Client: What kind of surface does this nanobody cover on its target, a heme-binding protein from Chloroflexota?

The target sequence is: MATLTLAEAETILAAAKAKVFEMGAKMSVSVVDPRGDLIGMFRTDGAPWRTPAISRAKAVSSACFGRPSGELTDNAMSPVFRGMMAMEGGHMIPGQGALPVYRDGELVGAVGGSGGTAQQDEDSAQAGIDAVGLKTSA

The starting nanobody is: EVQLVESGGGLVQPGGSLTLSCAASGFTFSDSLMAWYRQAPGKKRELVAGVAPKGRTAYMDSVKGRFTISRDNAKNSVYLQMNSLRAEDTAVYYCAANDLRVSGFDYWGQGTLVTVSS

Structure prediction before any mutation:
Amino acid sequence: MATLTLAEAETILAAAKAKVFEMGAKMSVSVVDPRGDLIGMFRTDGAPWRTPAISRAKAVSSACFGRPSGELTDNAMSPVFRGMMAMEGGHMIPGQGALPVYRDGELVGAVGGSGGTAQQDEDSAQAGIDAVGLKTSA
Amino acid sequence: EVQLVESGGGLVQPGGSLTLSCAASGFTFSDSLMAWYRQAPGKKRELVAGVAPKGRTAYMDSVKGRFTISRDNAKNSVYLQMNSLRAEDTAVYYCAANDLRVSGFDYWGQGTLVTVSS
Repeated sequence: MATLTLAEAETILAAAKAKVFEMGAKMSVSVVDPRGDLIGMFRTDGAPWRTPAISRAKAVSSACFGRPSGELTDNAMSPVFRGMMAMEGGHMIPGQGALPVYRDGELVGAVGGSGGTAQQDEDSAQAGIDAVGLKTSA
Repeated sequence: EVQLVESGGGLVQPGGSLTLSCAASGFTFSDSLMAWYRQAPGKKRELVAGVAPKGRTAYMDSVKGRFTISRDNAKNSVYLQMNSLRAEDTAVYYCAANDLRVSGFDYWGQGTLVTVSS
């Protein structure tokens, strides 16, 4: 089973944190495996109270679909999609801020941010993924 | 034309097992969220289980540990393995899909009847 290692997740989080500080944002960033299970996260001092949960939930959505979470926003209106979100108990949230992570065409996890603008959230994930030399598409 | 065709329903004794299948066509199955719903007589249709494109699953509480949803993207098919069946599982089971290319819209199959009875 191919997945991000803890060492890779730590590198992702360190680079994402540096990007968050560069942008002057107060955010949380989460890294999940291909199943959507949490590997690691950080919450900056002063990040709003919901950002840890939201960063993880966006990353889960990205892992579940293998796509940027922003591409899922319109589908959240469907009864089937909403039913799945409800069964997940708030642990799968569509919306911009998370990116899938691919190694050699295979999904190995996802990274999601919350607390900045939607673009800042996604940029922090991108910065982390770049730092481990992996891609955001197959 | 989108089609979802369920099969595998039938009569089974309590404690028994059945496997439901749903063959899908007419949309990009590998990008779709797939689900099983059921509707017992006089009841609202309810979500039983779902499986995301990359394999993450979720289940209603009453079926956890007894039912397993799975998908085979090569065969454009989704399955529901139902074990330890109870009379309360009697219902018409529907396959449903959310196609990423058609926002806000779901496709539904015609249903397959499962009867759990002595």

Consultant: It covers a largely helical patch of the target, where F65, V80, F81, M84 and M87 form a hydrophobic face. Polar D74, N75 and S78 meet the binder's CDR3, while C64 and E88 meet CDR2. Numbering runs sequentially along each chain, without an antibody scheme. All structures and binding outcomes here are computed predictions, not experimental measurements.

Client: Each variant is compared with the parent sequence, meaning the best design so far. How does R56S in CDR2 fare?

Consultant: It is predicted to bind far worse. The binder's R56 forms a salt bridge with target E88, hydrogen-bonds to the backbone of R35 and lies against V60 and C64. With serine, the model cannot place the nanobody reliably, probably because a short, neutral side chain cannot reach those partners.

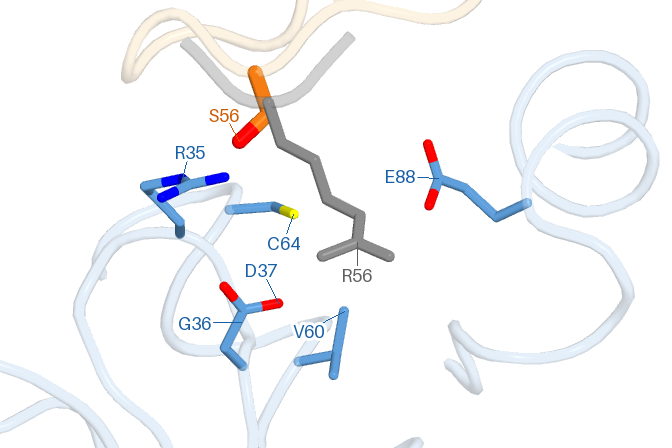
R56S, with the old side chain in gray, the new one in orange and target residues, including R35, V60, C64 and E88, in blue. The close-ups each come from a single predicted structure, whose polar contacts are dashed; the text follows the consensus of the predictions, so the two can differ.

Client: What about N98R in CDR3?

Consultant: It ranks lower. The binder's N98 hydrogen-bonds to target N75 and S78 and rests against V80 and F81. Arginine keeps the bond to N75 but loses the S78 bond and the F81 contact. The backbone of binder D99 also lets go of N75, suggesting that the longer side chain disturbs the loop.

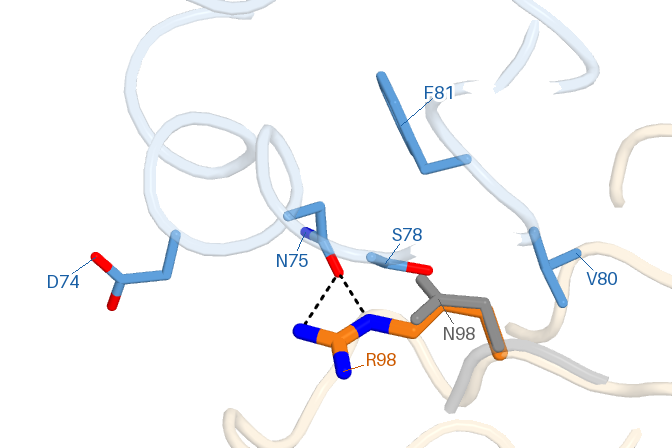
N98R beside target N75, S78, V80 and F81.

Client: And two CDR2 replacements together, P53Y/R56Y?

Consultant: The pair is predicted to be severely damaging. In the parent sequence, P53 touches target F65 and R56 pairs with target E88, whereas the variant has no dependable binding arrangement. Losing the arginine might be enough to explain that, so the effect of tyrosine at 53 remains unknown.

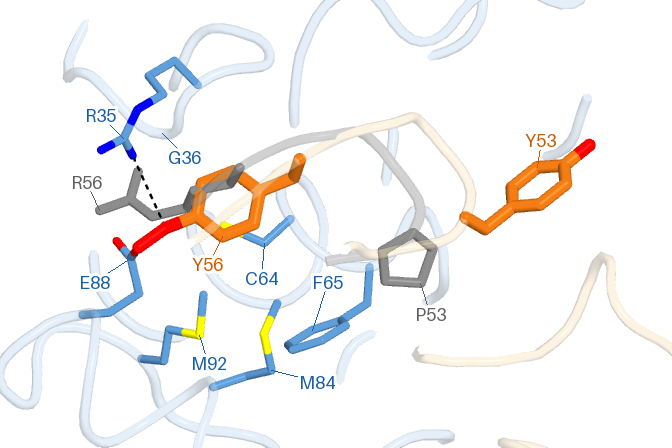
P53Y/R56Y near target R35, C64, F65 and E88.

Client: What does D31A do in CDR1?

Consultant: It is predicted to bind worse. The binder's D31 only grazes target F65 and R67, and alanine makes no lasting contact. Binder K54 also loses its contact with F65. A carboxylate near the positive R67 may supply useful attraction even without close packing.

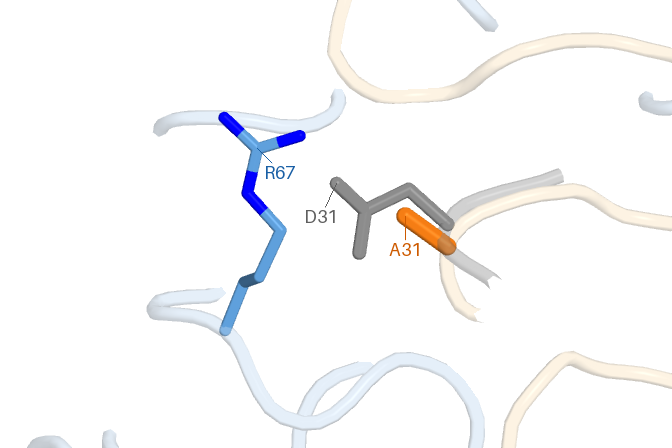
D31A near target R67.

Client: How does N98Y compare with the parent sequence?

Consultant: It is less likely to bind, by the model. Like arginine, tyrosine keeps the hydrogen bond to target N75 and gives up the one to S78. Binder D99 and L100 also lose their contacts with N75, so the ring seems a poor fit for this polar spot.

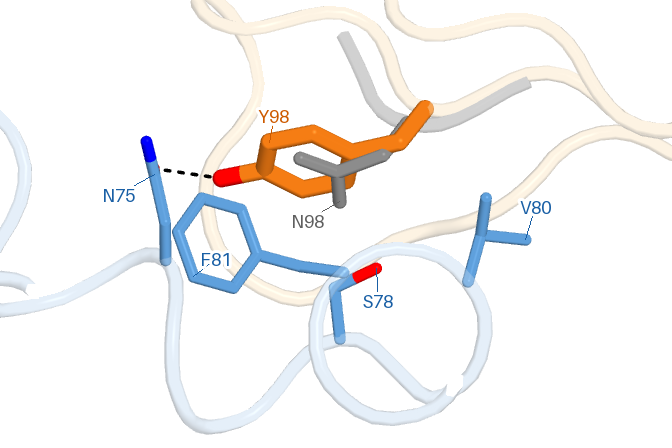
N98Y among target N75, S78, V80 and F81.

Client: What happens with L33R in CDR1?

Consultant: It ranks far lower. The binder's L33 nestles among target F65, V80, F81 and M84, and with arginine no convincing complex emerges. The likely cost is burying a charge among side chains that cannot replace the water around it.

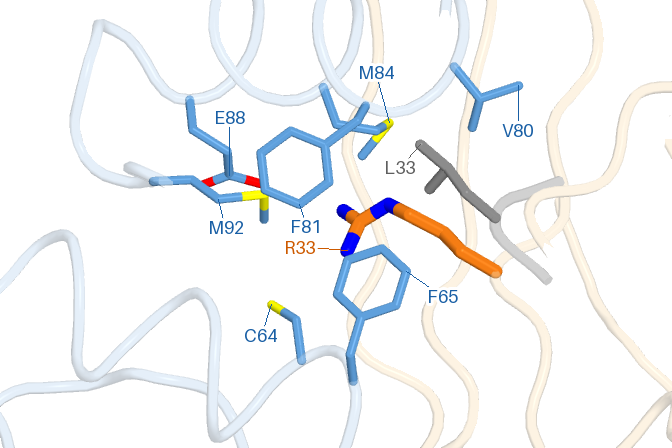
L33R with target F65, V80, F81 and M84.

Client: And D106Y in CDR3?

Consultant: That is predicted to be strongly deleterious. The binder's D106 hydrogen-bonds to target S78 and the backbone of V80, near the start of a helix, where exposed amides generally welcome a carboxylate. Tyrosine presumably cannot reproduce that geometry, and the nanobody's placement becomes uncertain.

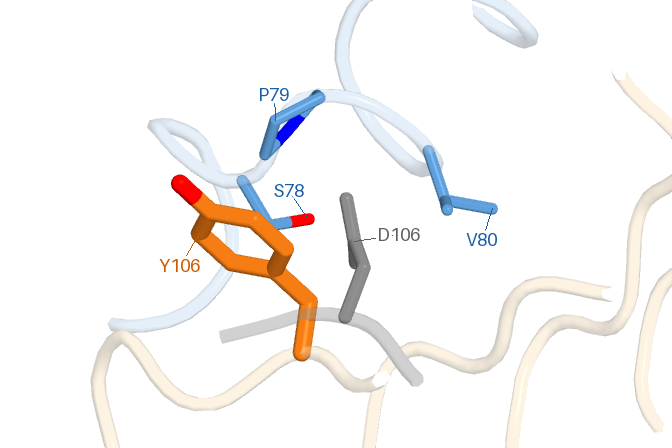
D106Y beside target S78, P79 and V80.

Client: What about A58S in CDR2?

Consultant: It is predicted to bind better, and it becomes the parent sequence. Serine lies against target M84 and M87 just as alanine does, so the contacts do not explain the gain. Its hydroxyl may suit the edge of the hydrophobic face, near target E88.

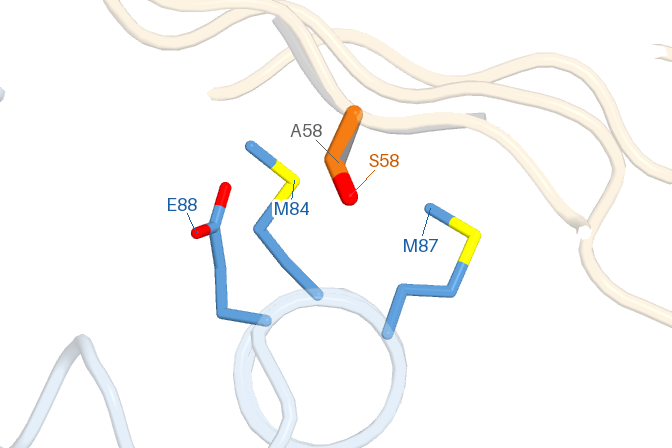
A58S next to target M84, M87 and E88.

Client: How does N98A fare?

Consultant: It is predicted to bind far worse. Alanine still touches target V80 but has no side-chain group to hydrogen-bond with N75 or S78. Binder W108 also leaves V80, and a new contact between binder D106 and target P79 evidently does not compensate.

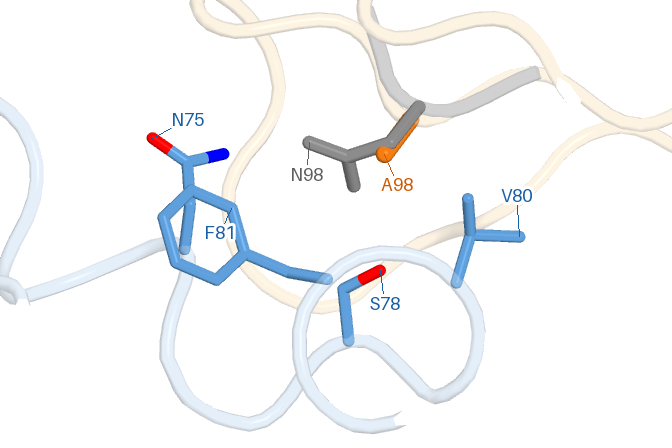
N98A with target N75, S78, V80 and F81.

Client: What does S103P do in CDR3?

Consultant: It is predicted to be beneficial and joins A58S in the parent sequence. Binder S103, which touches target D74 in the starting design, has no persistent contact in the A58S background, while proline settles against D74 and N75. Binder R101 also no longer sits near the similarly charged target R67. Proline restricts the backbone, so it may hold the loop in a shape that adds packing and eases repulsion.

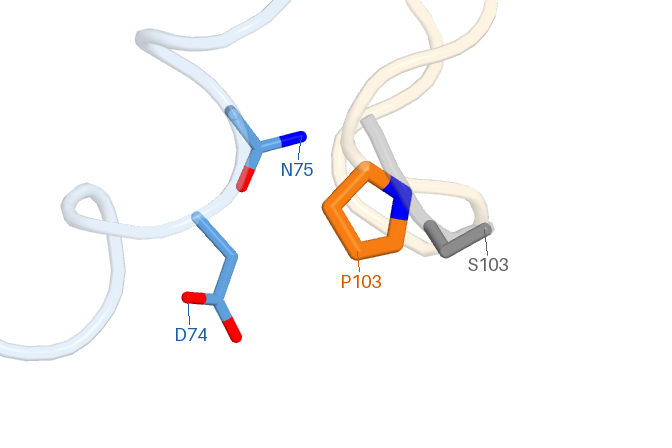
S103P beside target D74 and N75.

Client: And D106T?

Consultant: It ranks lower. Threonine merely brushes target P79, giving up the aspartate's hydrogen bonds to S78 and V80. Binder N98 then bonds to the V80 backbone in place of N75 and S78. This suggests that binder positions 98 and 106 work as a linked polar network, which a hydroxyl at 106 does not maintain.

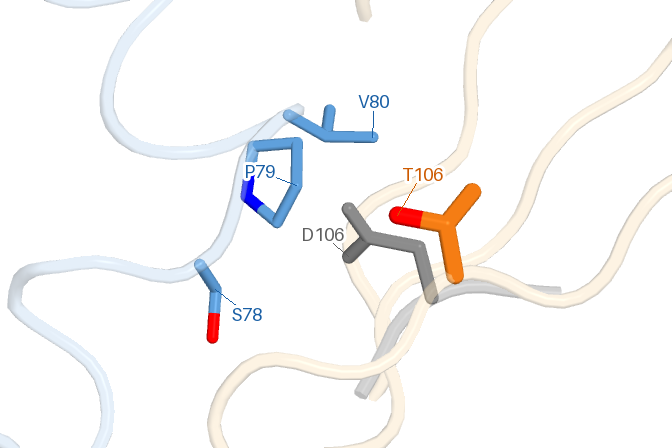
D106T near target S78, P79 and V80.

Client: What about K54M/S58A in CDR2?

Consultant: Together they are predicted to be damaging. Methionine keeps the lysine's backbone hydrogen bond with target C64 and its packing against C64, F65, G66 and L107. Alanine loses a hydrogen bond to target E88 that S58 makes in the current parent sequence. Undoing the earlier gain at 58 is a plausible cause, though removing the lysine's charge could also matter.

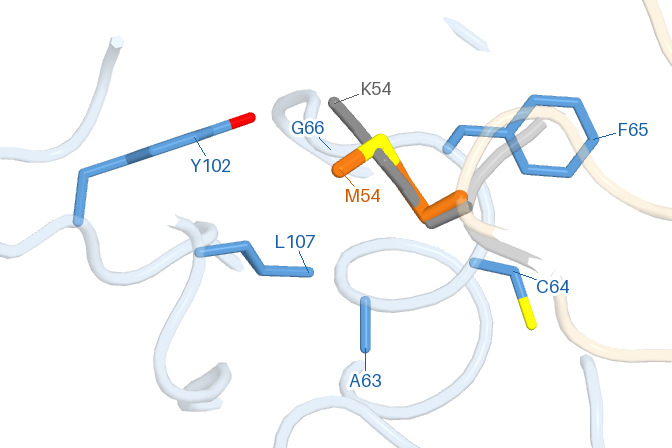
K54M with target C64, F65, G66 and L107.

Client: How does R56K do?

Consultant: It is predicted to bind worse. Lysine preserves the salt bridge with target E88 and the contact with C64, but loses V60 and the hydrogen bond to the R35 backbone. Charge therefore seems to be only part of the job, with arginine's longer reach and broad guanidinium group supplying the rest.

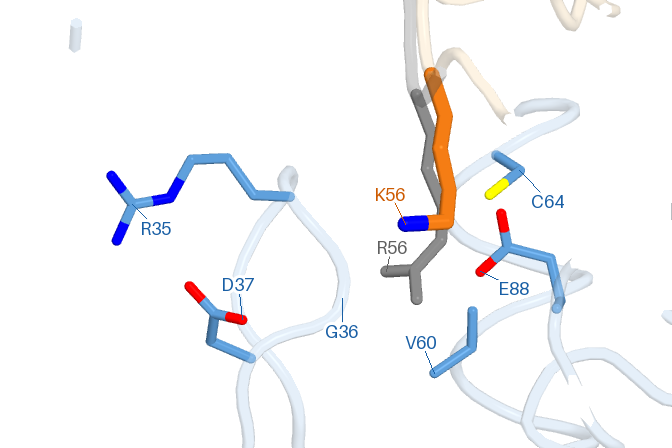
R56K among target R35, V60, C64 and E88.

Client: And L33H?

Consultant: This variant is far less likely to bind, by the model. Leucine's fit against target F65, V80, F81 and M84 gives way to a complex with no trustworthy orientation. Histidine is usually uncharged, so taken with L33R, this suggests that polarity or an unsuitable shape is enough to upset the site.

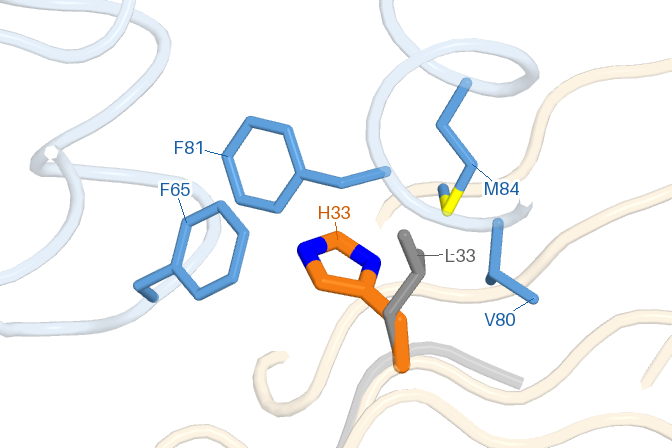
L33H beside target F65, V80, F81 and M84.

Client: What happens with N98F?

Consultant: It ranks far lower. The ring touches target F65, N75, S78, V80 and F81, but the asparagine's hydrogen bonds disappear, as do the contacts of binder D99 and L100 with N75. Broader packing apparently cannot substitute for polar bonding here. That fits the milder predicted losses with arginine and tyrosine, which still bond to N75.

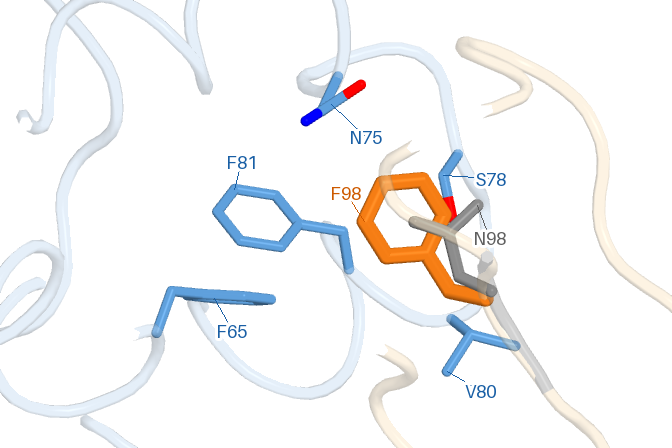
N98F among target F65, N75, S78, V80 and F81.

Client: What about S58M/D106N?

Consultant: The combination is predicted to be highly deleterious. Methionine lies against target M84, M87 and E88 without serine's hydrogen bond to E88. Asparagine touches target P79 and V80 but loses the bonds to S78 and the V80 backbone, despite being close to aspartate in size. That hints at a need for the carboxylate, although the effects of the two replacements cannot be separated.

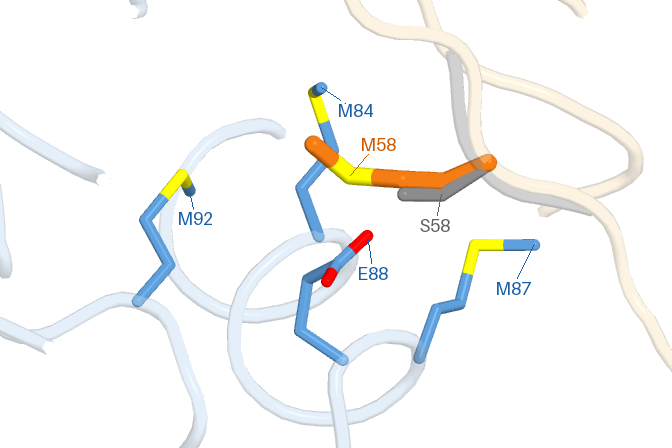
S58M near target M84, M87 and E88.

Client: And S58Y/N98T?

Consultant: This pair is predicted to bind much worse. Tyrosine keeps contact with target M84 and M87 but drops the hydrogen bond to E88. Threonine bonds to target S78 and no longer to N75, which binder P103 also stops touching. Losing N75 fits the pattern at position 98, but either replacement could contribute.

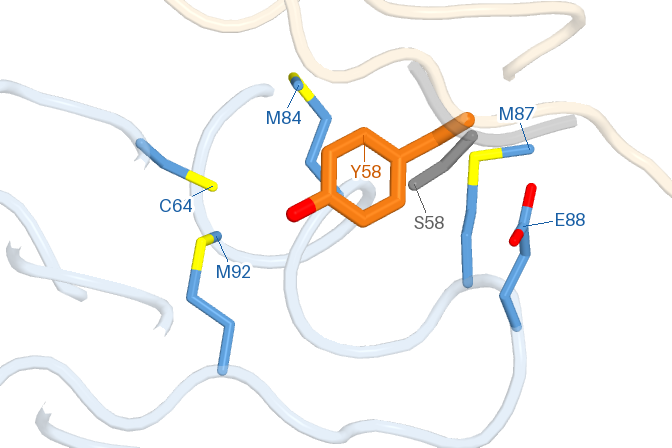
S58Y with target C64, M84, M87 and E88.

Client: How does P53S/G104R fare?

Consultant: It is predicted to be advantageous, and both replacements are carried forward. In CDR2, serine trades proline's contact with target F65 for a hydrogen bond to the C64 backbone, while binder A52 picks up F65. In CDR3, glycine only skims the target, whereas arginine forms a salt bridge with D74. These gains seem to outweigh the loss of binder D99's bond to N75 and some packing by binder R56 and N98, but neither replacement can be credited alone.

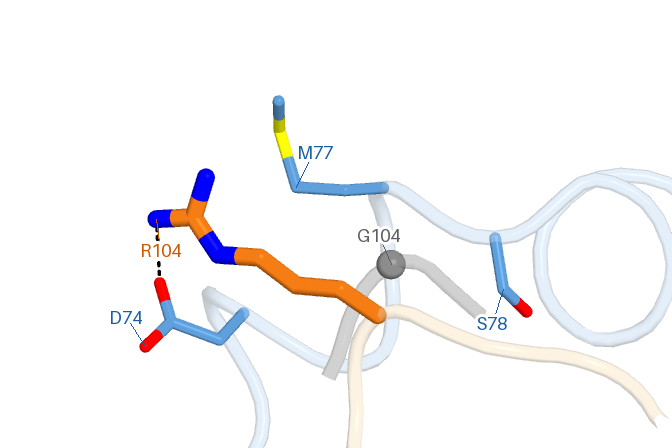
G104R beside target D74, M77 and S78.

Client: Which design is best overall?

Consultant: The one carrying P53S/A58S/S103P/G104R, which ranks far higher than the start and has a confidently predicted interface.

Its sequence is: EVQLVESGGGLVQPGGSLTLSCAASGFTFSDSLMAWYRQAPGKKRELVAGVASKGRTSYMDSVKGRFTISRDNAKNSVYLQMNSLRAEDTAVYYCAANDLRVPRFDYWGQGTLVTVSS

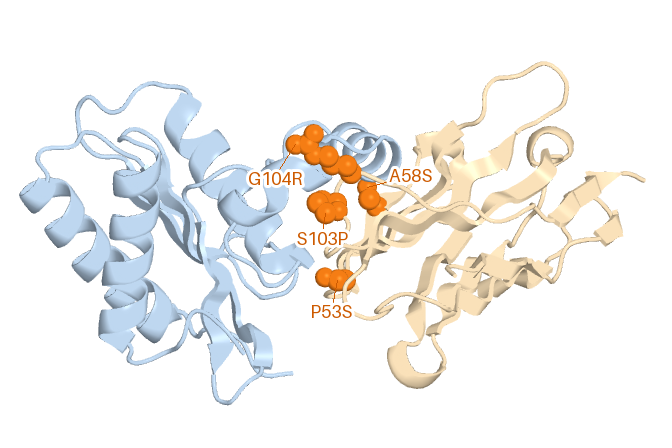
The whole final complex, with the target in pale blue, the binder in pale orange and the side chains that differ from the start as orange spheres.

Client: So what does this target want from a binder?

Consultant: The predictions favor a hydrophobic center surrounded by well-matched polar groups. At the center, they favor leucine at binder position 33 against target F65, V80, F81 and M84. Binder Y37, L47, L100 and W108 add packing, though no variant tests them.

In CDR2, they favor arginine at 56, reaching target E88 and the R35 backbone, and a small serine at 58 beside the target's methionines. In CDR3, they favor asparagine at 98 for target N75 and S78, aspartate at 106 for S78 and the V80 backbone, and proline at 103 against D74 and N75. Around the rim, they favor keeping binder D31, which forms a salt bridge with target R67 in the final design, and adding S53 and R104 together, facing the target's C64 backbone and D74 respectively.

They disfavor charged or polar residues at 33, replacing the arginine at 56 even with lysine, and trading the hydrogen bonds at 98 or 106 for bulk or for a small side chain that cannot reproduce them.